Target, a bacterial DUF433 domain-containing protein: MPEINWRNFIHSDPEILLGKPVVKGTRLSVEFILGLFANGWTERQIIENYPTLTKESLRAVFAFSAECMREEALYTIPSGTN

Starting design, a 65-residue minibinder: SDDAEALRIQKDAADEVQKYGFEGEGRKKAIKALEAGKKELKKLDSDEAKKVIKRIDVMIKMLKA

This is the structural model for those sequences.
């Protein structure tokens, strides 16, 4: 079964949040979304309050975050995840 | 150093998570791998270990959400 390709959902644009990774078509950063999960939000609550987000884009946030943790532990971690 | 060890544990946990996927038995295995890494990190005394623990906690919350 193919995994979610996060590159279809997440990008950086220097004009948006100084180039922080965001969900395409939004100004919602990976950092902000991870913060919602950190504060105990469920997937359902997130989508209800931010309807431009989808189940697929949240899966992409997870995949992106895991890749960042894998590639470089100190200096490539998504902004604001710690 | 404990900082270097914390970063190694983070990478190993991330490798495990990427193998298992988000759903079903893979999700359970991913949670187990993250919990094991967290347990090892708690033995360390460094600011980096504390940061890695926080990152792992968020990942576990995402898998359980």
């Amino acid at each position: 079964m193919p995994e979610i390709n996060w590159r279809n959902f997440i990008h950086s644009d220097p004009e948006i949040l100084l180039g922080k990774p965001v969900v395409k078509g939004t100004r919602l950063s990976v950092e902000f979304i991870l913060g919602l999960f950190a504060n105990g939000w469920t997937e359902r609550q997130i989508i209800e309050n931010y309807p431009t987000l989808t189940k697929e884009s949240l899966r992409a946030v997870f995949a992106f975050s895991a890749e960042c943790m894998r590639e470089e532990a100190l200096y490539t971690i998504p902004s604001g995840t710690n | 150093s404990d900082d270097a060890e914390a970063l190694r544990i983070q990478k190993d946990a991330a490798d495990e998570v990427q193998k298992y996927g988000f759903e079903g038995e893979g999700r359970k295995k991913a949670i187990k791998a993250l919990e094991a890494g967290k347990k090892e990190l708690k033995k360390l005394d460094s600011d980096e270990a504390k940061k890695v623990i926080k990152r792992i906690d968020v990942m576990i919350k995402m898998l359980k959400a």

The site is mostly helical. The binder's first helix lies along target F62, A66, M69, R70 and A73, and the loop after it reaches target R59. The binder's third helix covers a hydrophobic patch formed by target L34, F37, A38, V61 and F62. All structures and binding effects here are computed, so experiments might show something different.

Round 1. With A13V in place, predicted binding is stronger than for the starting design. In the first helix, A13 has no steady contact with the target, and valine only grazes target M69. More changes nearby: binder A4 now meets target P78, and binder L7 meets target T76 and P78. Binder K11 stops packing on target R70, Q18 loses its hydrogen bond to that arginine, and binder M59 leaves target S65. The gain may therefore come from a small resettling of the helix. A13V enters the working design.

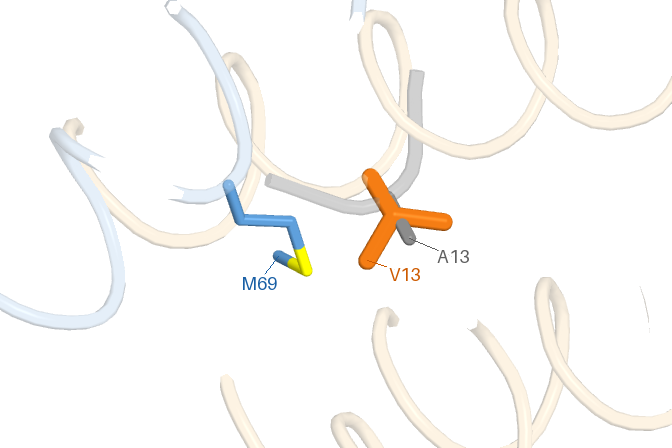
A13V beside target M69, with the old side chain in gray, the new one in orange and target residues in blue. Throughout, dashed lines are the polar contacts of just the one model drawn; the description keeps to bonds found in a majority of the models.

Round 2. After Q10W, modelled binding deteriorates sharply. Binder Q10, in the first helix, hydrogen-bonds to the backbone of target M69 and rests against M69 and A73. The tryptophan variant has no reliable pose, so its contacts are unknown. A large ring probably cannot reproduce the amide's fit against the target helix. Q10 stays.

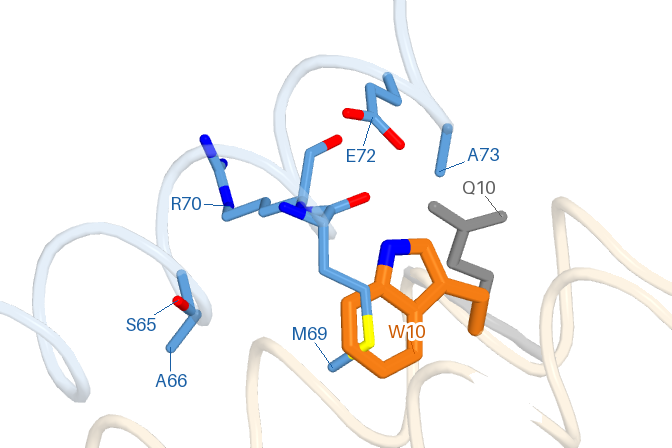
Q10W laid onto the earlier pose, near target M69, E72 and A73.

Round 3. If F22Q and E23D are introduced together, binding is expected to improve. Both sit in the loop after the first helix. Glutamine keeps the phenylalanine's packing against target R59 and F62 and adds a hydrogen bond to the R59 backbone, while the shorter aspartate preserves the salt bridge to R59. Elsewhere, binder Q18 gains a hydrogen bond to target E67, and binder M59 regains target S65. The backbone bond is a plausible contributor, but the two effects cannot be separated. Both substitutions are carried forward.

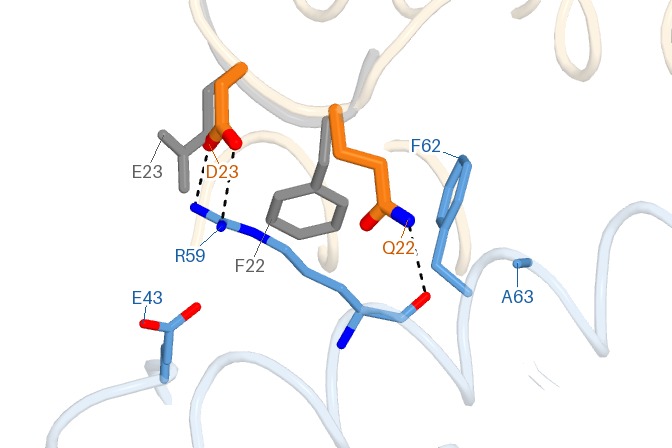
F22Q and E23D with target E43, R59, F62 and A63.

Round 4. With S1Q and K61F in place, computed binding is far weaker than for the working design. At the binder's N-terminus, serine brushes target G80 and T81, whereas glutamine holds no steady contact. In the third helix, phenylalanine still lies against target A38 but loses the lysine's hydrogen bond to its backbone. Binder M59 also slips off target S65. The missing bond may matter, though neither substitution is tested alone. Both are dropped.

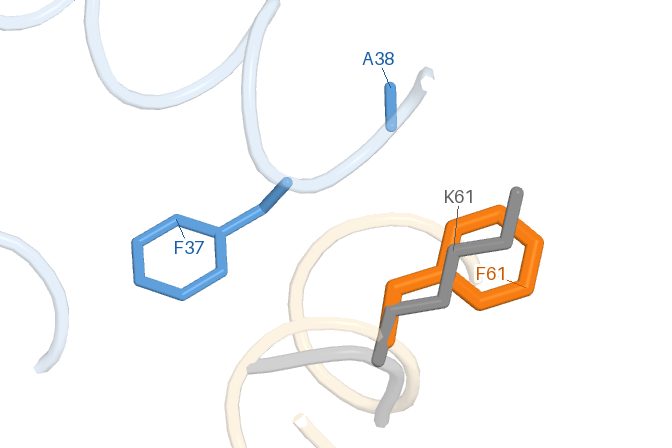
K61F beside target F37 and A38.

Round 5. Predicted binding after Q10F falls steeply. The variant cannot be placed on the target with confidence. Phenylalanine is smaller than tryptophan, but its side chain has no donor for the backbone of target M69, which suggests that hydrophobic surface cannot replace the glutamine's bond. The working design is unchanged.

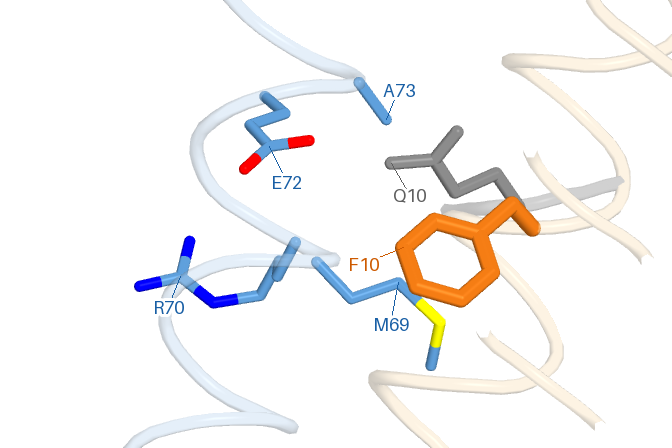
Q10F overlaid on the earlier pose, with target M69, R70, E72 and A73.

Round 6. If K11Y is introduced, binding is predicted to weaken greatly. Binder K11, in the first helix, lies against target L74. Tyrosine might seem a good partner for a leucine, yet no dependable pose emerges. A rigid ring may fit poorly where a flexible chain fits, or the positive charge may matter. K11 is kept.

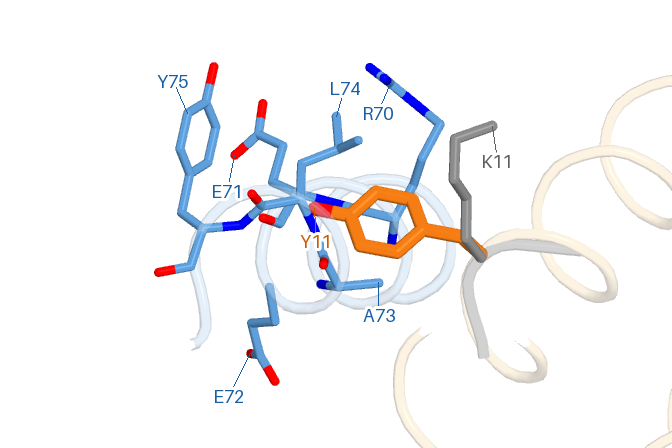
K11Y laid onto the earlier pose, near target R70, A73 and L74.

Round 7. With A14F in place, modelled binding is much weaker than for the working design. The methyl group of binder A14 tucks against target M69 and R70, and the phenylalanine variant has no trustworthy placement. The two helices probably approach too closely here to admit a ring. A14 stays.

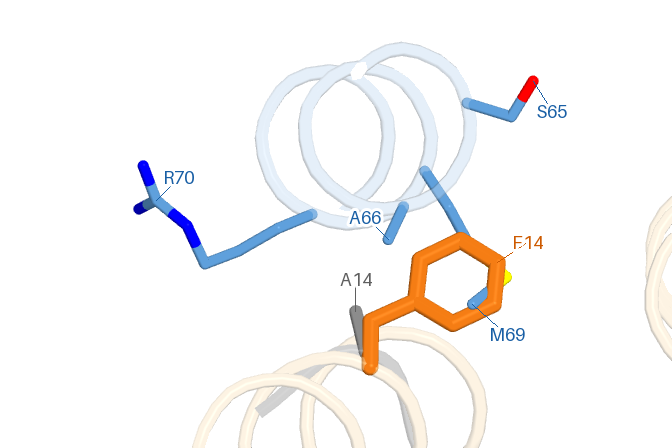
A14F overlaid on the earlier pose, with target S65, A66, M69 and R70.

Round 8. After Q10N, computed binding deteriorates severely. No reliable pose remains, although asparagine keeps the amide and is only one methylene shorter. Taken with the two aromatic variants, this suggests that the position needs both the polar group and the right reach to meet the backbone of target M69. Glutamine is retained.

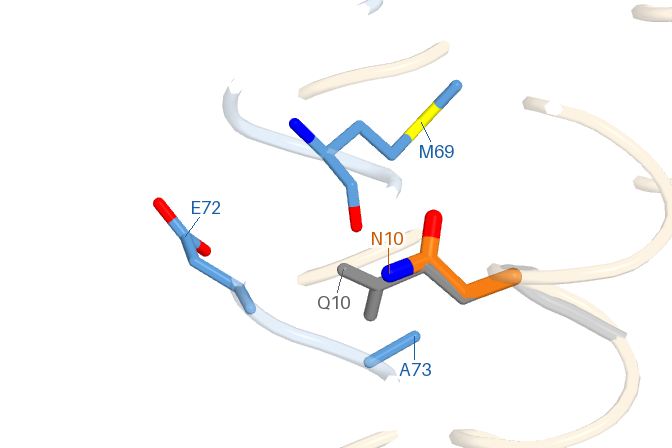
Q10N laid onto the earlier pose, beside target M69, E72 and A73.

Round 9. If M62K is introduced, binding is expected to weaken drastically. Binder M62 extends from the third helix into the patch of target L34, F37, V61 and F62. With lysine, the arrangement of the complex is uncertain. The two side chains have similar reach, so the likely cost is burying a charge among nonpolar groups. M62 stays.

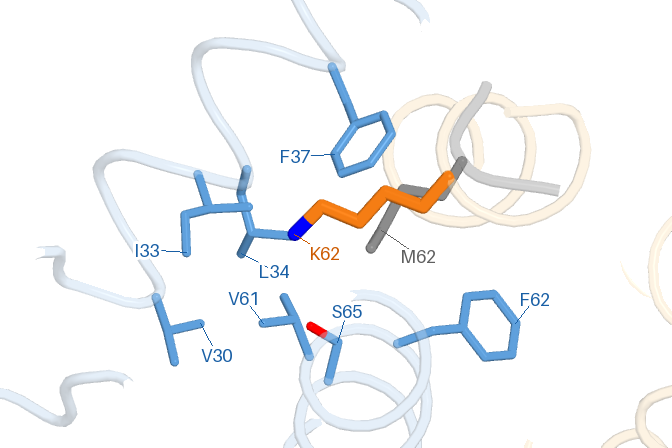
M62K overlaid on the earlier pose, among target L34, F37, V61 and F62.

Round 10. With E48W in place, predicted binding is stronger than for the working design. Glutamate at this third-helix position makes no lasting target contact, while tryptophan lies against target E72 and T76. Binder Q10 also gains a hydrogen bond to E72, and binder M59 loses target S65. The ring plausibly extends the interface, and removing a negative charge near E72 may help too. E48W joins the working design.

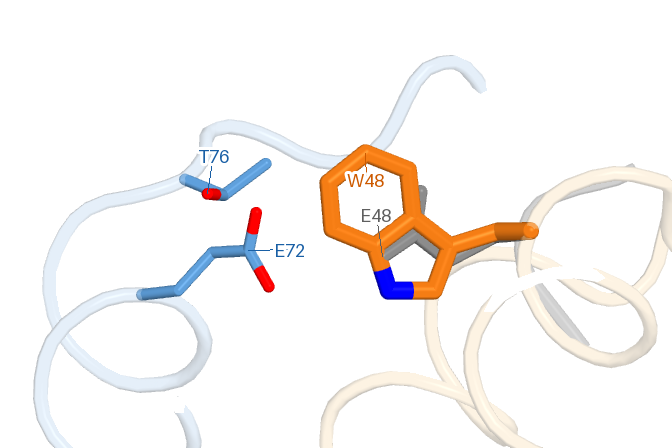
E48W with target E72 and T76.

Round 11. Modelled binding after K11D drops sharply. Binder K11 touches target L74 but sits near the like charge of target R70, so an acid looks attractive on electrostatics alone. The variant, however, has no convincing pose. Aspartate may be too short to reach L74, and it is also a poor helix former. The substitution is dropped.

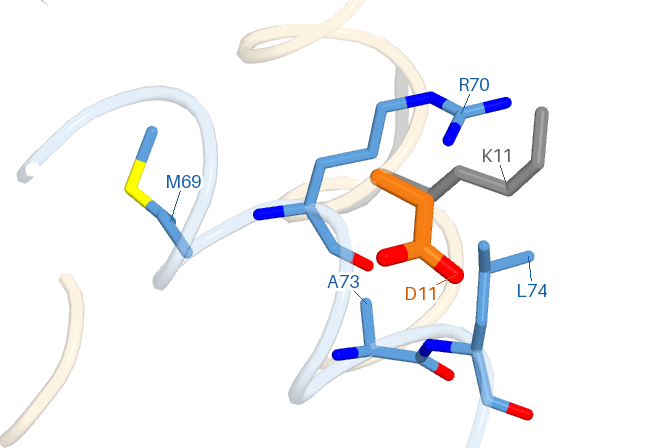
K11D laid onto the earlier pose, near target M69, R70, A73 and L74.

Round 12. If A14L is introduced, binding is predicted to become far weaker. Leucine suits helices and is hydrophobic, yet this variant cannot be positioned reliably either. As with phenylalanine, the simplest reading is that the space alanine fills against target M69 and R70 is too tight for a large side chain. A14 remains.

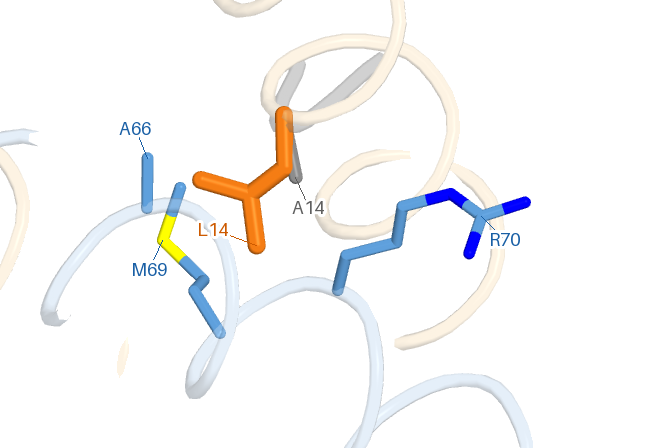
A14L overlaid on the earlier pose, with target A66, M69 and R70.

Round 13. With K11R in place, computed binding is about the same as for the working design. The lysine's packing against target L74 gives way to light contact with target A73 and L74, and binder D15 gains packing against target R70. Set beside tyrosine and aspartate, this suggests that a long, flexible, positive side chain suits the position. With no clear gain, lysine stays.

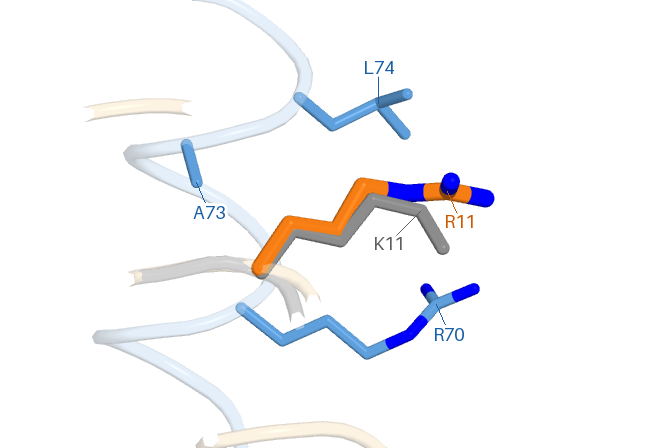
K11R beside target R70, A73 and L74.

Round 14. After Q22K, predicted binding deteriorates. Lysine still lies against target R59 and F62, but the hydrogen bond to the R59 backbone is gone. This single substitution supports a role for that bond, although placing a positive charge beside an arginine could also contribute. Q22 is kept.

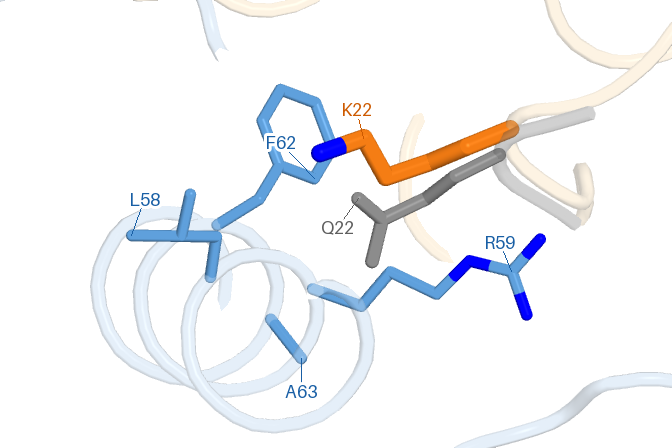
Q22K with target L58, R59, F62 and A63.

Round 15. If L7I is introduced, binding is expected to stay about the same. From the first helix, both isomers contact target A73, T76 and P78. This surface appears to accept either branching pattern in an aliphatic side chain. The working design keeps L7.

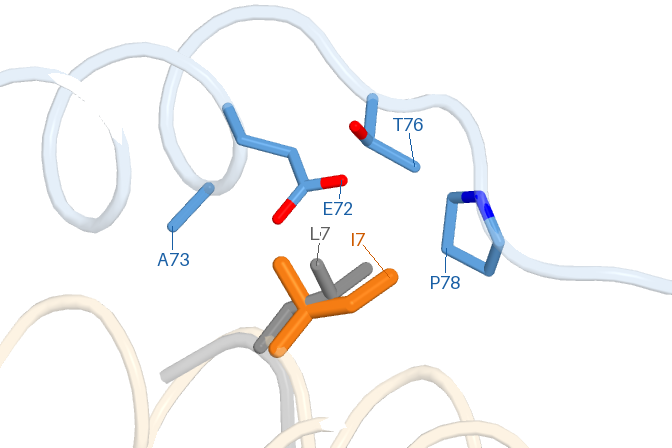
L7I with target E72, A73, T76 and P78.

Round 16. With M62K tried again, now alongside W48, modelled binding is far weaker than for the working design. Once more there is no dependable pose. The added tryptophan contact apparently cannot offset replacing methionine with a charged group against target L34, F37, V61 and F62. M62 is retained.

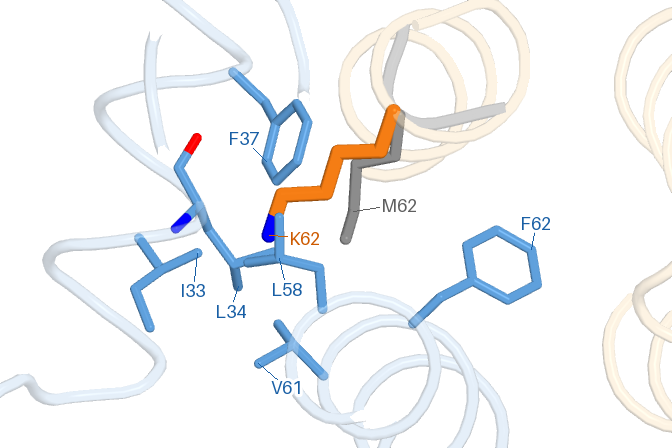
M62K laid onto the earlier pose, among target I33, L34, F37, L58, V61 and F62.

Round 17. Computed binding after V17T and Q18F deteriorates greatly. Both lie in the first helix. Threonine keeps the valine's contact with target F62 but brings a hydroxyl to that nonpolar surface. Binder Q18 only skims target A66, E67 and R70, whereas phenylalanine settles against target P2 and E67. Binder K11 is also no longer close to target R70. These contacts do not explain so large a loss, and neither substitution can be singled out. Both are dropped.

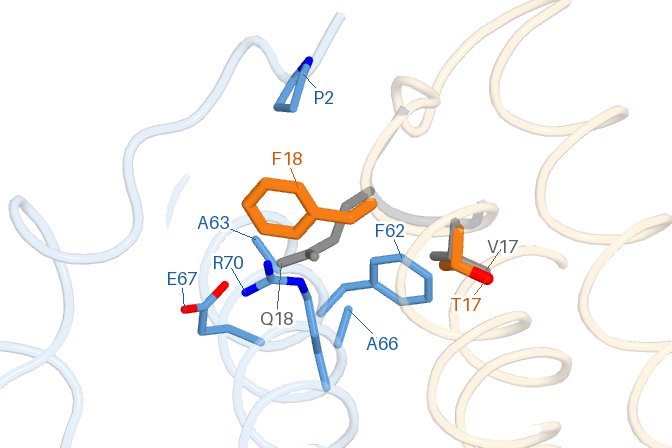
V17T and Q18F with target P2, F62, A66, E67 and R70.

Round 18. If Q22F and D23N are introduced, binding is predicted to weaken. Restoring phenylalanine keeps the loop against target R59 and F62 but removes the backbone hydrogen bond. Neutral asparagine gives up the salt bridge to R59 and merely brushes target M1. Either lost polar contact could account for the decline, and neither substitution is kept.

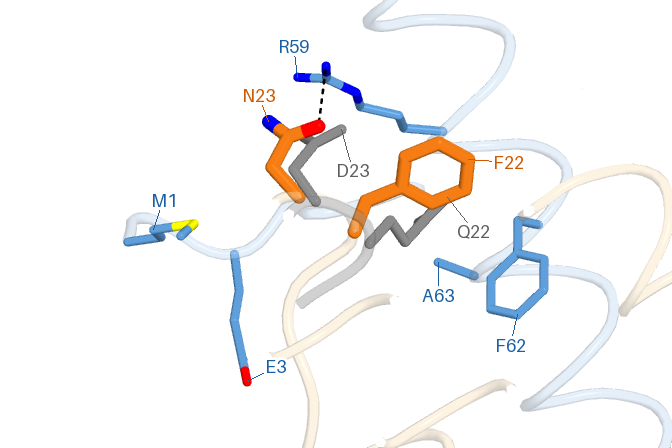
Q22F and D23N with target M1, R59 and F62.

The best design overall is the working design from round 10, carrying A13V, F22Q, E23D and E48W. Its predicted binding is far better than that of the starting design, and its interface is modelled with confidence.

Final design: SDDAEALRIQKDVADEVQKYGQDGEGRKKAIKALEAGKKELKKLDSDWAKKVIKRIDVMIKMLKA

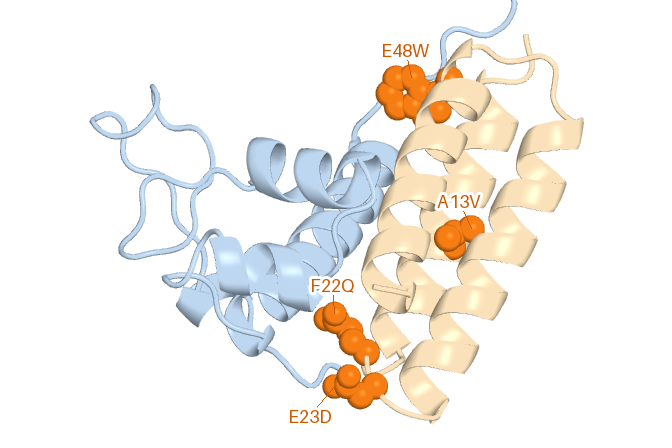
The whole final complex, with the target in pale blue, the binder in pale orange and side chains that differ from the start as orange spheres.

The predictions favor a binder that covers this target's nonpolar surface and places polar groups precisely around it. On the third helix, that means hydrophobic M62 against target L34, F37, V61 and F62, flanked by binder V58, M59 and L63. Binder W48 extends the contact to target E72 and T76. In the final model, binder K51 and R55 also form salt bridges with target E72, and binder K61 bonds to the backbone of target A38, though none of these three is varied alone.

On the first helix, the predictions favor glutamine at position 10 for the backbone of target M69, a small alanine at 14, leucine or isoleucine at 7, lysine or arginine at 11, and valine over alanine at 13. In the loop, they favor glutamine at 22 together with an acid at 23, engaging both the backbone and the charge of target R59.

They disfavor bulk at binder position 14, a ring or a shorter amide at 10, tyrosine or aspartate at 11, and lysine at 22 or 62. The pairs S1Q with K61F, V17T with Q18F, and Q22F with D23N are also disfavored. Every variant that replaces a binder residue hydrogen-bonded to the target's backbone has weaker predicted binding, even where the packing survives.